The surface covered by this nanobody lay on a DUF7344 domain-containing protein from Halobacteriales. It consisted of an acidic loop leaving a helix and a neighbouring stretch of strands and loops, where carboxylates sat among prolines and small nonpolar side chains.

Target sequence: MERPPASATMDLSLEDALDCLSNKRRRHTIDIVDASDEPLSLSAVAERVAARQYDVDRDAVTGKQRKAVYTGLYQAHMGKLTAVDAVAFDERAKVLEPAENTAGLAHTLRWLRTQFSGGQRERPRP

Starting nanobody: QVQLVESGGGSVQAGGSLRLSCAASGSDKKNLMMGWYRQAPGKQRELVAAISSYGYAKYADFVKGRFTISRDNAKNTVYLQMNSLKPEDTAVYYCKAYIYFYSSSVDFDEYWGQGTQVTVSS

Predicted complex (target, then binder):
């Protein structure tokens, strides 16, 4: 269900939001955390991101694929995600939770995707 | 061993207020996301509100601004302030917490309270 924002805006600059959303793994992570009704271990997020990145079912994600995504998320992306409150991350427990900007960034992503998937009014195939 | 101890339920007239509390017992742990669910007779248990360990709150659509979830991490306690109560809010309210034990090498797990009855009379 699409709604225009009433007047709520994220406390986040456009530049920082676009930088955060510029990477596929960060975008997947935000979508996954936003959709979850529970905390997610970094391992669980890595598996789900790997499934999306490699276009396979979660049960088909290999250990090598999950480990590569896990390492990338932990070393390269988690700091960027937490810096803009796109997710919250507990370093000791290795657990992600939603943060202040998770929902706003996820909503922005969904809206942005509709603007590009229909460049010349692409219609869904039957 | 963890126990979730709920309090604050009871009977109130429509338009009234109640404040639920749920304290998570135990030490050497972190309470992750905590929340409140409710179940009315003949209905499925449904989320009312949840709050992350960092204070981000999420509400069911039927709440419509009437309830406020909050937490006090120092007391391992989650609260639900319920205002403008309606007869439709009559249910057993359950506390839930996801808990990570620092001495464990395993992931967190979910824990539930026993439930507290909220009854709203017209």
């Amino acid at each position: 269900m699409e709604r225009p924002p009433a007047s709520a805006t994220m406390d986040l600059s456009l530049e920082d939001a676009l930088d955060c959303l510029s990477n596929k793994r960060r975008r997947h992570t935000i979508d996954i955390v936003d959709a979850s009704d529970e905390p997610l271990s970094l391992s669980a997020v890595a598996e789900r991101v790997a499934a999306r990145q490699y276009d396979v079912d979660r049960d088909a994600v290999t250990g090598k694929q999950r480990k590569a995504v896990y390492t990338g998320l932990y070393q390269a992306h988690m700091g960027k995600l937490t810096a803009v409150d796109a997710v919250a991350f507990d370093e000791r427990a290795k657990v992600l939770e939603p943060a202040e900007n998770t929902a706003g960034l996820a909503h922005t992503l969904r809206w942005l995707r509709t603007q590009f998937s229909g460049g010349q009014r692409e219609r869904p195939r039957p | 061993q963890v126990q979730l101890v709920e309090s604050g339920g009871g009977s109130v007239q429509a338009g009234g207020s109640l404040r639920l509390s749920c304290a998570a017992s135990g030490s050497d742990k972190k309470n992750l996301m905590m929340g409140w669910y409710r179940q009315a007779p003949g209905k499925q248990r449904e989320l009312v509100a949840a709050i992350s360990s960092y204070g981000y709150a999420k509400y069911a659509d039927f709440v419509k601004g009437r309830f406020t979830i909050s937490r006090d991490n120092a007391k391992n306690t989650v609260y639900l302030q319920m205002n403008s109560l309606k007869p439709e809010d009559t249910a057993v309210y359950y506390c839930k917490a996801y808990i990570y034990f620092y001495s464990s090498s395993v992931d967190f797990d979910e824990y539930w309270g026993q439930g507290t009855q909220v009854t709203v009379s017209s």

Residues are numbered sequentially along each chain, without an antibody numbering scheme. All structures and binding effects described here were model predictions, and experiments might show something different.

In the starting design, which served as the first lead, the binder's CDR1 and CDR3 rested against target P39 and V95, while CDR2 met the stretch around target E97.

The first mutant, K30->R + M33->R + S103->N + V106->S, came out far behind in the prediction. Binder K30 had formed a salt bridge with target D90, and M33 had lain against target E38, P39 and P98. No reliable pose emerged. Arginine may have suited the prolines poorly, but the replacements could not be judged separately.

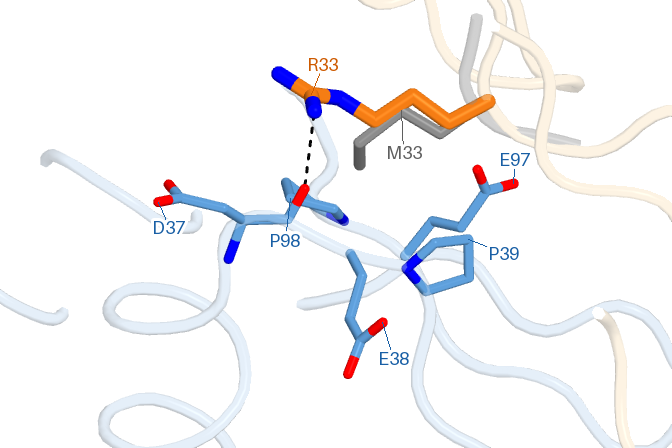
M33->R near target E38, P39, E97 and P98, with the old side chain gray, the new one orange and target residues blue. In every panel, a dashed line is a polar contact in that particular model; the text counts only contacts that most of the models share.

K58->Y + Y98->V was predicted to weaken binding greatly, and the model could not place it with confidence. In CDR2, tyrosine removed the charge that had paired with target D37. In CDR3, valine probably lacked the reach of the ring that had covered target E38 and P39.

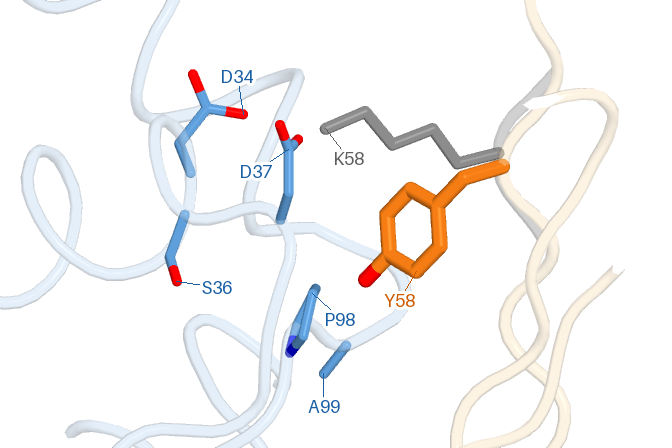
K58->Y, laid onto the earlier pose, beside target D34, S36 and D37.

F101->N alone was predicted to be harmful. Neither side chain made steady contact with the target from this CDR3 position, yet binder Y54 lost its hydrogen bonds to the backbone of target F89 and D90. The effect was presumably indirect, perhaps through loop shape.

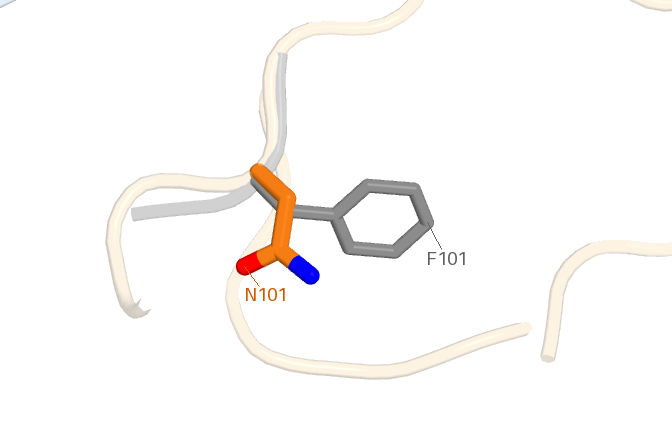
F101->N, with no target residue close enough to draw.

With M33->K + Y98->M, predicted binding was far weaker. Both original side chains had leaned on target E38 and P39, and without them the pose became uncertain. Flexible chains may have covered the proline poorly, even though the lysine's charge complemented the nearby acids.

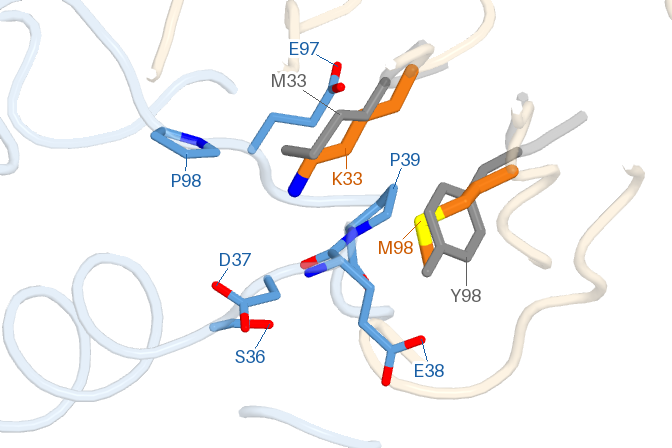
M33->K + Y98->M, laid onto the earlier pose, among target E38, P39, E97 and P98.

M33->Y came out ahead in the prediction and became the current lead. The CDR1 tyrosine lay against target E38, P39 and E97, plausibly offering a broader, firmer face than methionine. The pose also shifted: binder K29 took over the salt bridge to target D90 from K30, and framework L47 reached target D37.

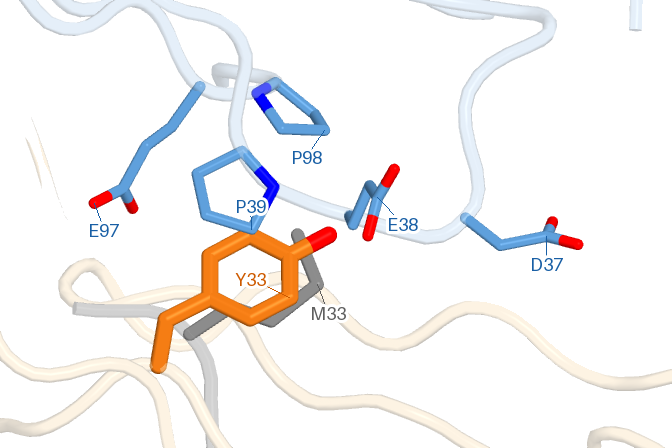
M33->Y among target D37, E38, P39, E97 and P98.

Y33->R + S52->T + V106->S + D107->G was predicted to diminish binding sharply. It gave up the new ring and the hydrogen bond from binder D107 to target S41, and no dependable pose was found. Losing the ring was a plausible cause, though the other replacements may have contributed.

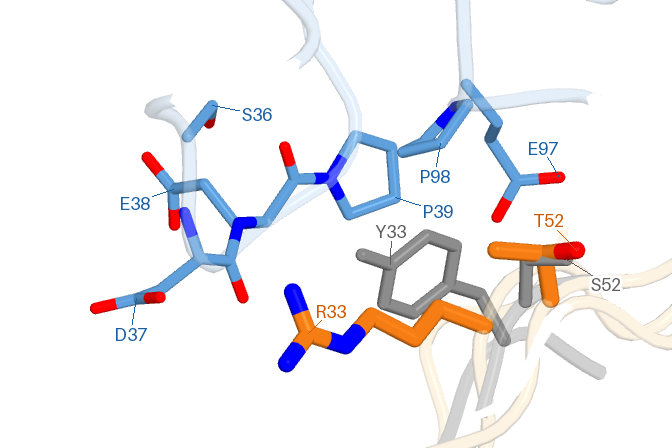
Y33->R + S52->T near target D37, E38, P39, E97 and P98.

The CDR3 pair Y100->P + D107->G was predicted to strengthen binding and was carried forward. Binder Y100 had spread over target P39, D90, A93, V95 and E97, whereas proline only grazed D90 and A93. Glycine traded contact with target S41 for a backbone hydrogen bond to target A93, and binder Y33 and Y56 gained hydrogen bonds to the target backbone. A reshaped loop, or one less negative charge near an acidic surface, may have outweighed the lost packing.

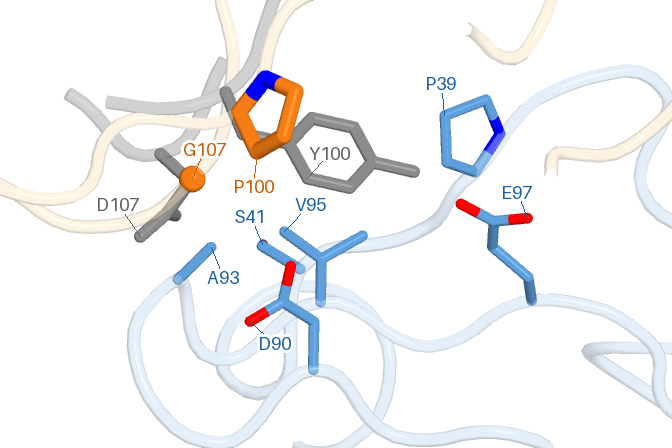
Y100->P + D107->G beside target P39, S41, D90, A93, V95 and E97.

Y56->S + G107->Q fell far behind this new lead in the prediction. Binder Y56 had covered target A99 and E100 and hydrogen-bonded to the E100 backbone, while the short serine touched only target P98. Glutamine rested on target S41, without glycine's backbone bond to A93. Either loss could have mattered.

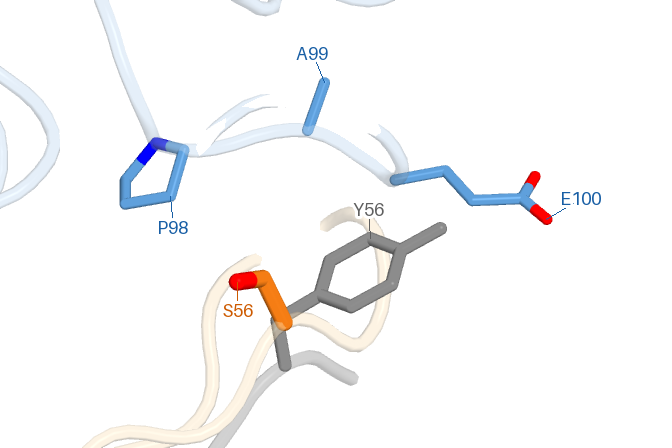
Y56->S beside target P98, A99 and E100.

Y33->N + Y54->L + K96->Q + Y98->W was predicted to be very harmful and yielded no trustworthy pose. It altered both binder tyrosines on target P39, removed the salt bridge from binder K96 to target E38, and took away the ring on target A88 and E97. No single cause could be identified.

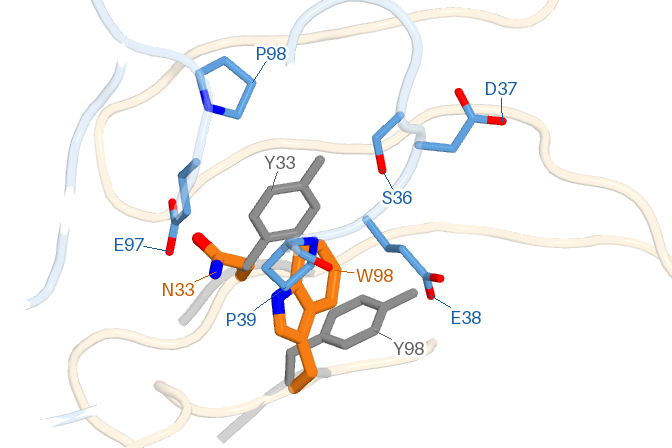
Y33->N + Y98->W, laid onto the earlier pose, near target D37, E38, P39 and E97.

N31->T + Y54->G + F101->N + F108->Y was predicted to bind more tightly and became the current lead. In CDR3, Y108 stayed on target P39 and added a hydrogen bond to its backbone, while leaving target L40 and V95. Binder T31, G54 and N101 made no steady contacts, and K58 lost its salt bridge to target D37. The new hydroxyl was an attractive explanation, but it was not tested in isolation. F101->N, unfavourable alone earlier, was carried along in this changed setting.

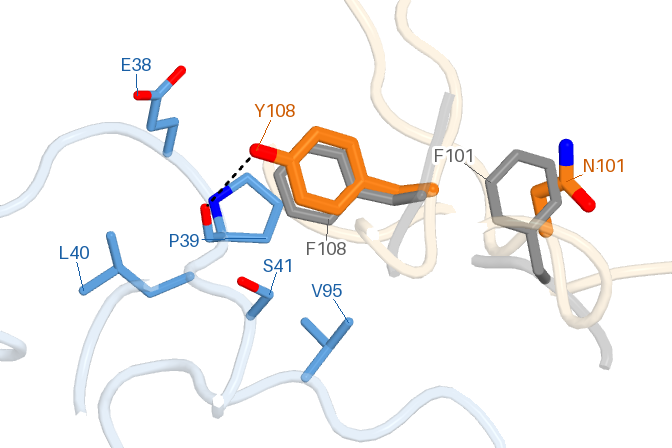
F108->Y + F101->N, shown with target E38, P39, L40, S41 and V95.

S52->N was predicted to bind more weakly. The CDR2 serine had nestled against target P98. Asparagine hydrogen-bonded to that residue's backbone, but neighbouring binder S53 lost its backbone bond to target E97, suggesting that the larger side chain disturbed a close fit.

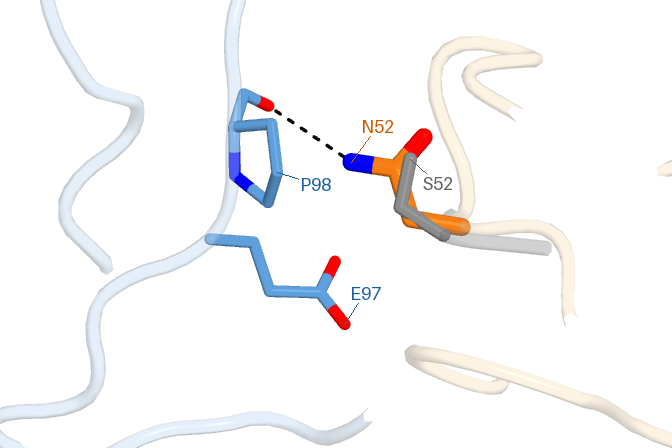
S52->N beside target E97 and P98.

For Y108->E, the model predicted greatly diminished binding. Glutamate kept neither the packing nor the hydrogen bond at target P39, and binder Y33 lost its contacts with target S36 and E97. An acid was probably a poor substitute for a ring on this negatively charged surface.

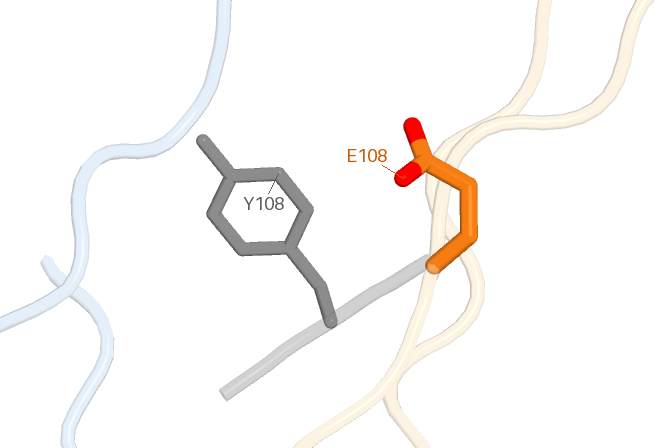
Y108->E, with the old binder laid onto the new pose and no target residue close enough to draw.

S52->V + Y98->F + Y102->A + V106->A also came out far behind in the prediction. Binder F98 still lay on target E38 and P39 but lacked the hydroxyl that had bonded to E38. A102 only brushed target R92, where tyrosine had covered R92 and A93. Binder V52 touched target E97 and P98, and position 106 remained marginal. The lost hydroxyl and ring were likely contributors.

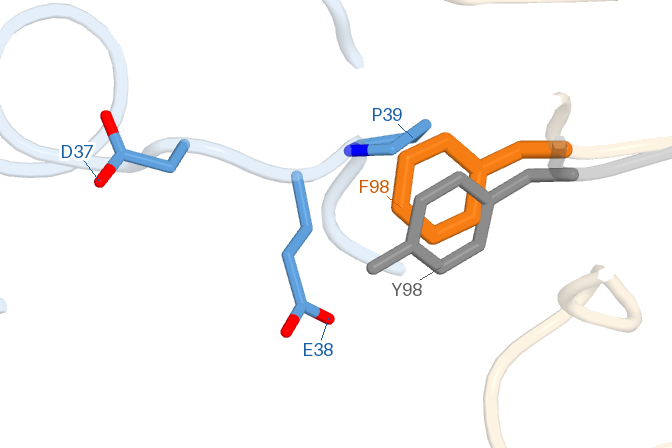
Y98->F beside target D37, E38 and P39.

Y33->K + S105->G + V106->S + Y108->F was predicted to weaken binding severely. Binder K33 retained the backbone bond to target E97 and bonded to the D37 backbone, but no longer packed against E38, E97 or P98. Binder F108 lost the hydrogen bond to target P39, while positions 105 and 106 stayed at the fringe. Once again, a mutant with a basic residue at 33 fared poorly, although none had tested it alone.

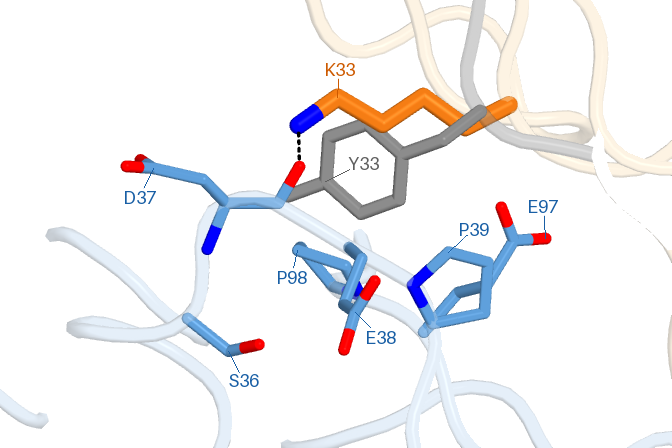
Y33->K among target S36, D37, E38, P39, E97 and P98.

Y33->F was predicted to be harmless but no better, so tyrosine stayed. Phenylalanine lost the hydrogen bond to the backbone of target S36 while preserving the packing on D37, E38, P39, E97 and P98. This suggested that the ring mattered more than its hydroxyl.

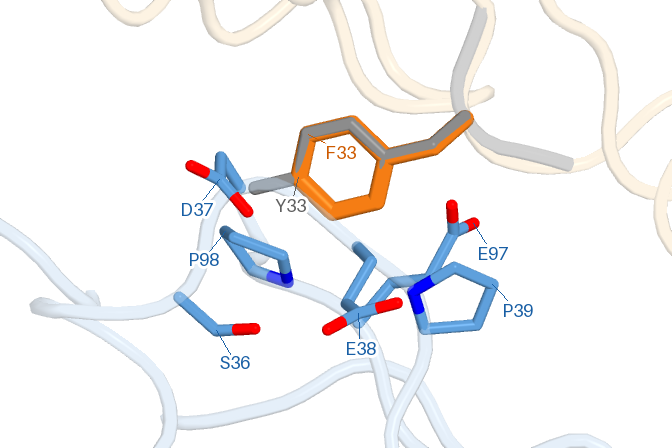
Y33->F among target S36, D37, E38, P39, E97 and P98.

L32->E was predicted to be strongly harmful. The CDR1 leucine had rested on target P39 and E97. Glutamate instead placed a negative charge close to target D90 and E97, probably adding repulsion to the loss of nonpolar contact.

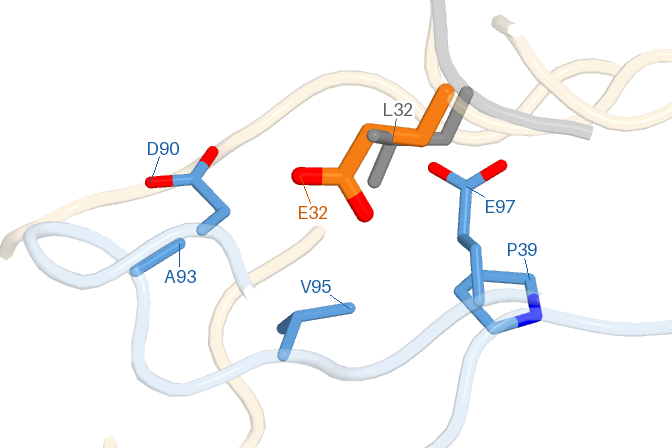
L32->E near target P39, D90, V95 and E97.

The best design overall carried N31->T + M33->Y + Y54->G + Y100->P + F101->N + D107->G + F108->Y. It came out far ahead of the start in the prediction, with a confidently modelled interface.

Final nanobody: QVQLVESGGGSVQAGGSLRLSCAASGSDKKTLYMGWYRQAPGKQRELVAAISSGGYAKYADFVKGRFTISRDNAKNTVYLQMNSLKPEDTAVYYCKAYIPNYSSSVGYDEYWGQGTQVTVSS

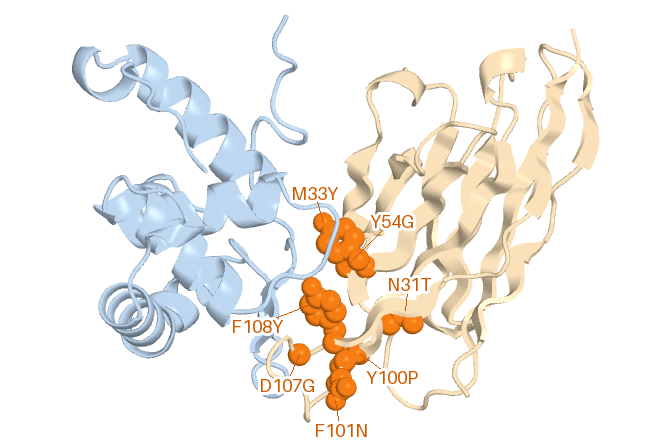
The final complex, with the target pale blue, the binder pale orange and side chains differing from the start as orange spheres.

The predictions favoured covering target P39 and its acidic neighbours with uncharged, mostly aromatic side chains: a ring at binder position 33, with or without a hydroxyl, leucine at 32, and tyrosines at 98 and 108 that could also hydrogen-bond. Along target E97 to E100, they favoured a small serine at binder 52, with S53 bonded to E97. Binder Y56 on target P98 to E100 and Y102 on target R92 and A93 seemed worth keeping, as did the CDR3 pair P100 and G107, though the evidence for these came from combined replacements. The clearest things to avoid were acids at binder 32 and 108, followed by a larger side chain at 52. Lysine or arginine at 33 appeared only in mutants predicted to fare badly, so opposite charge seemed no substitute for a broad ring on this acidic surface.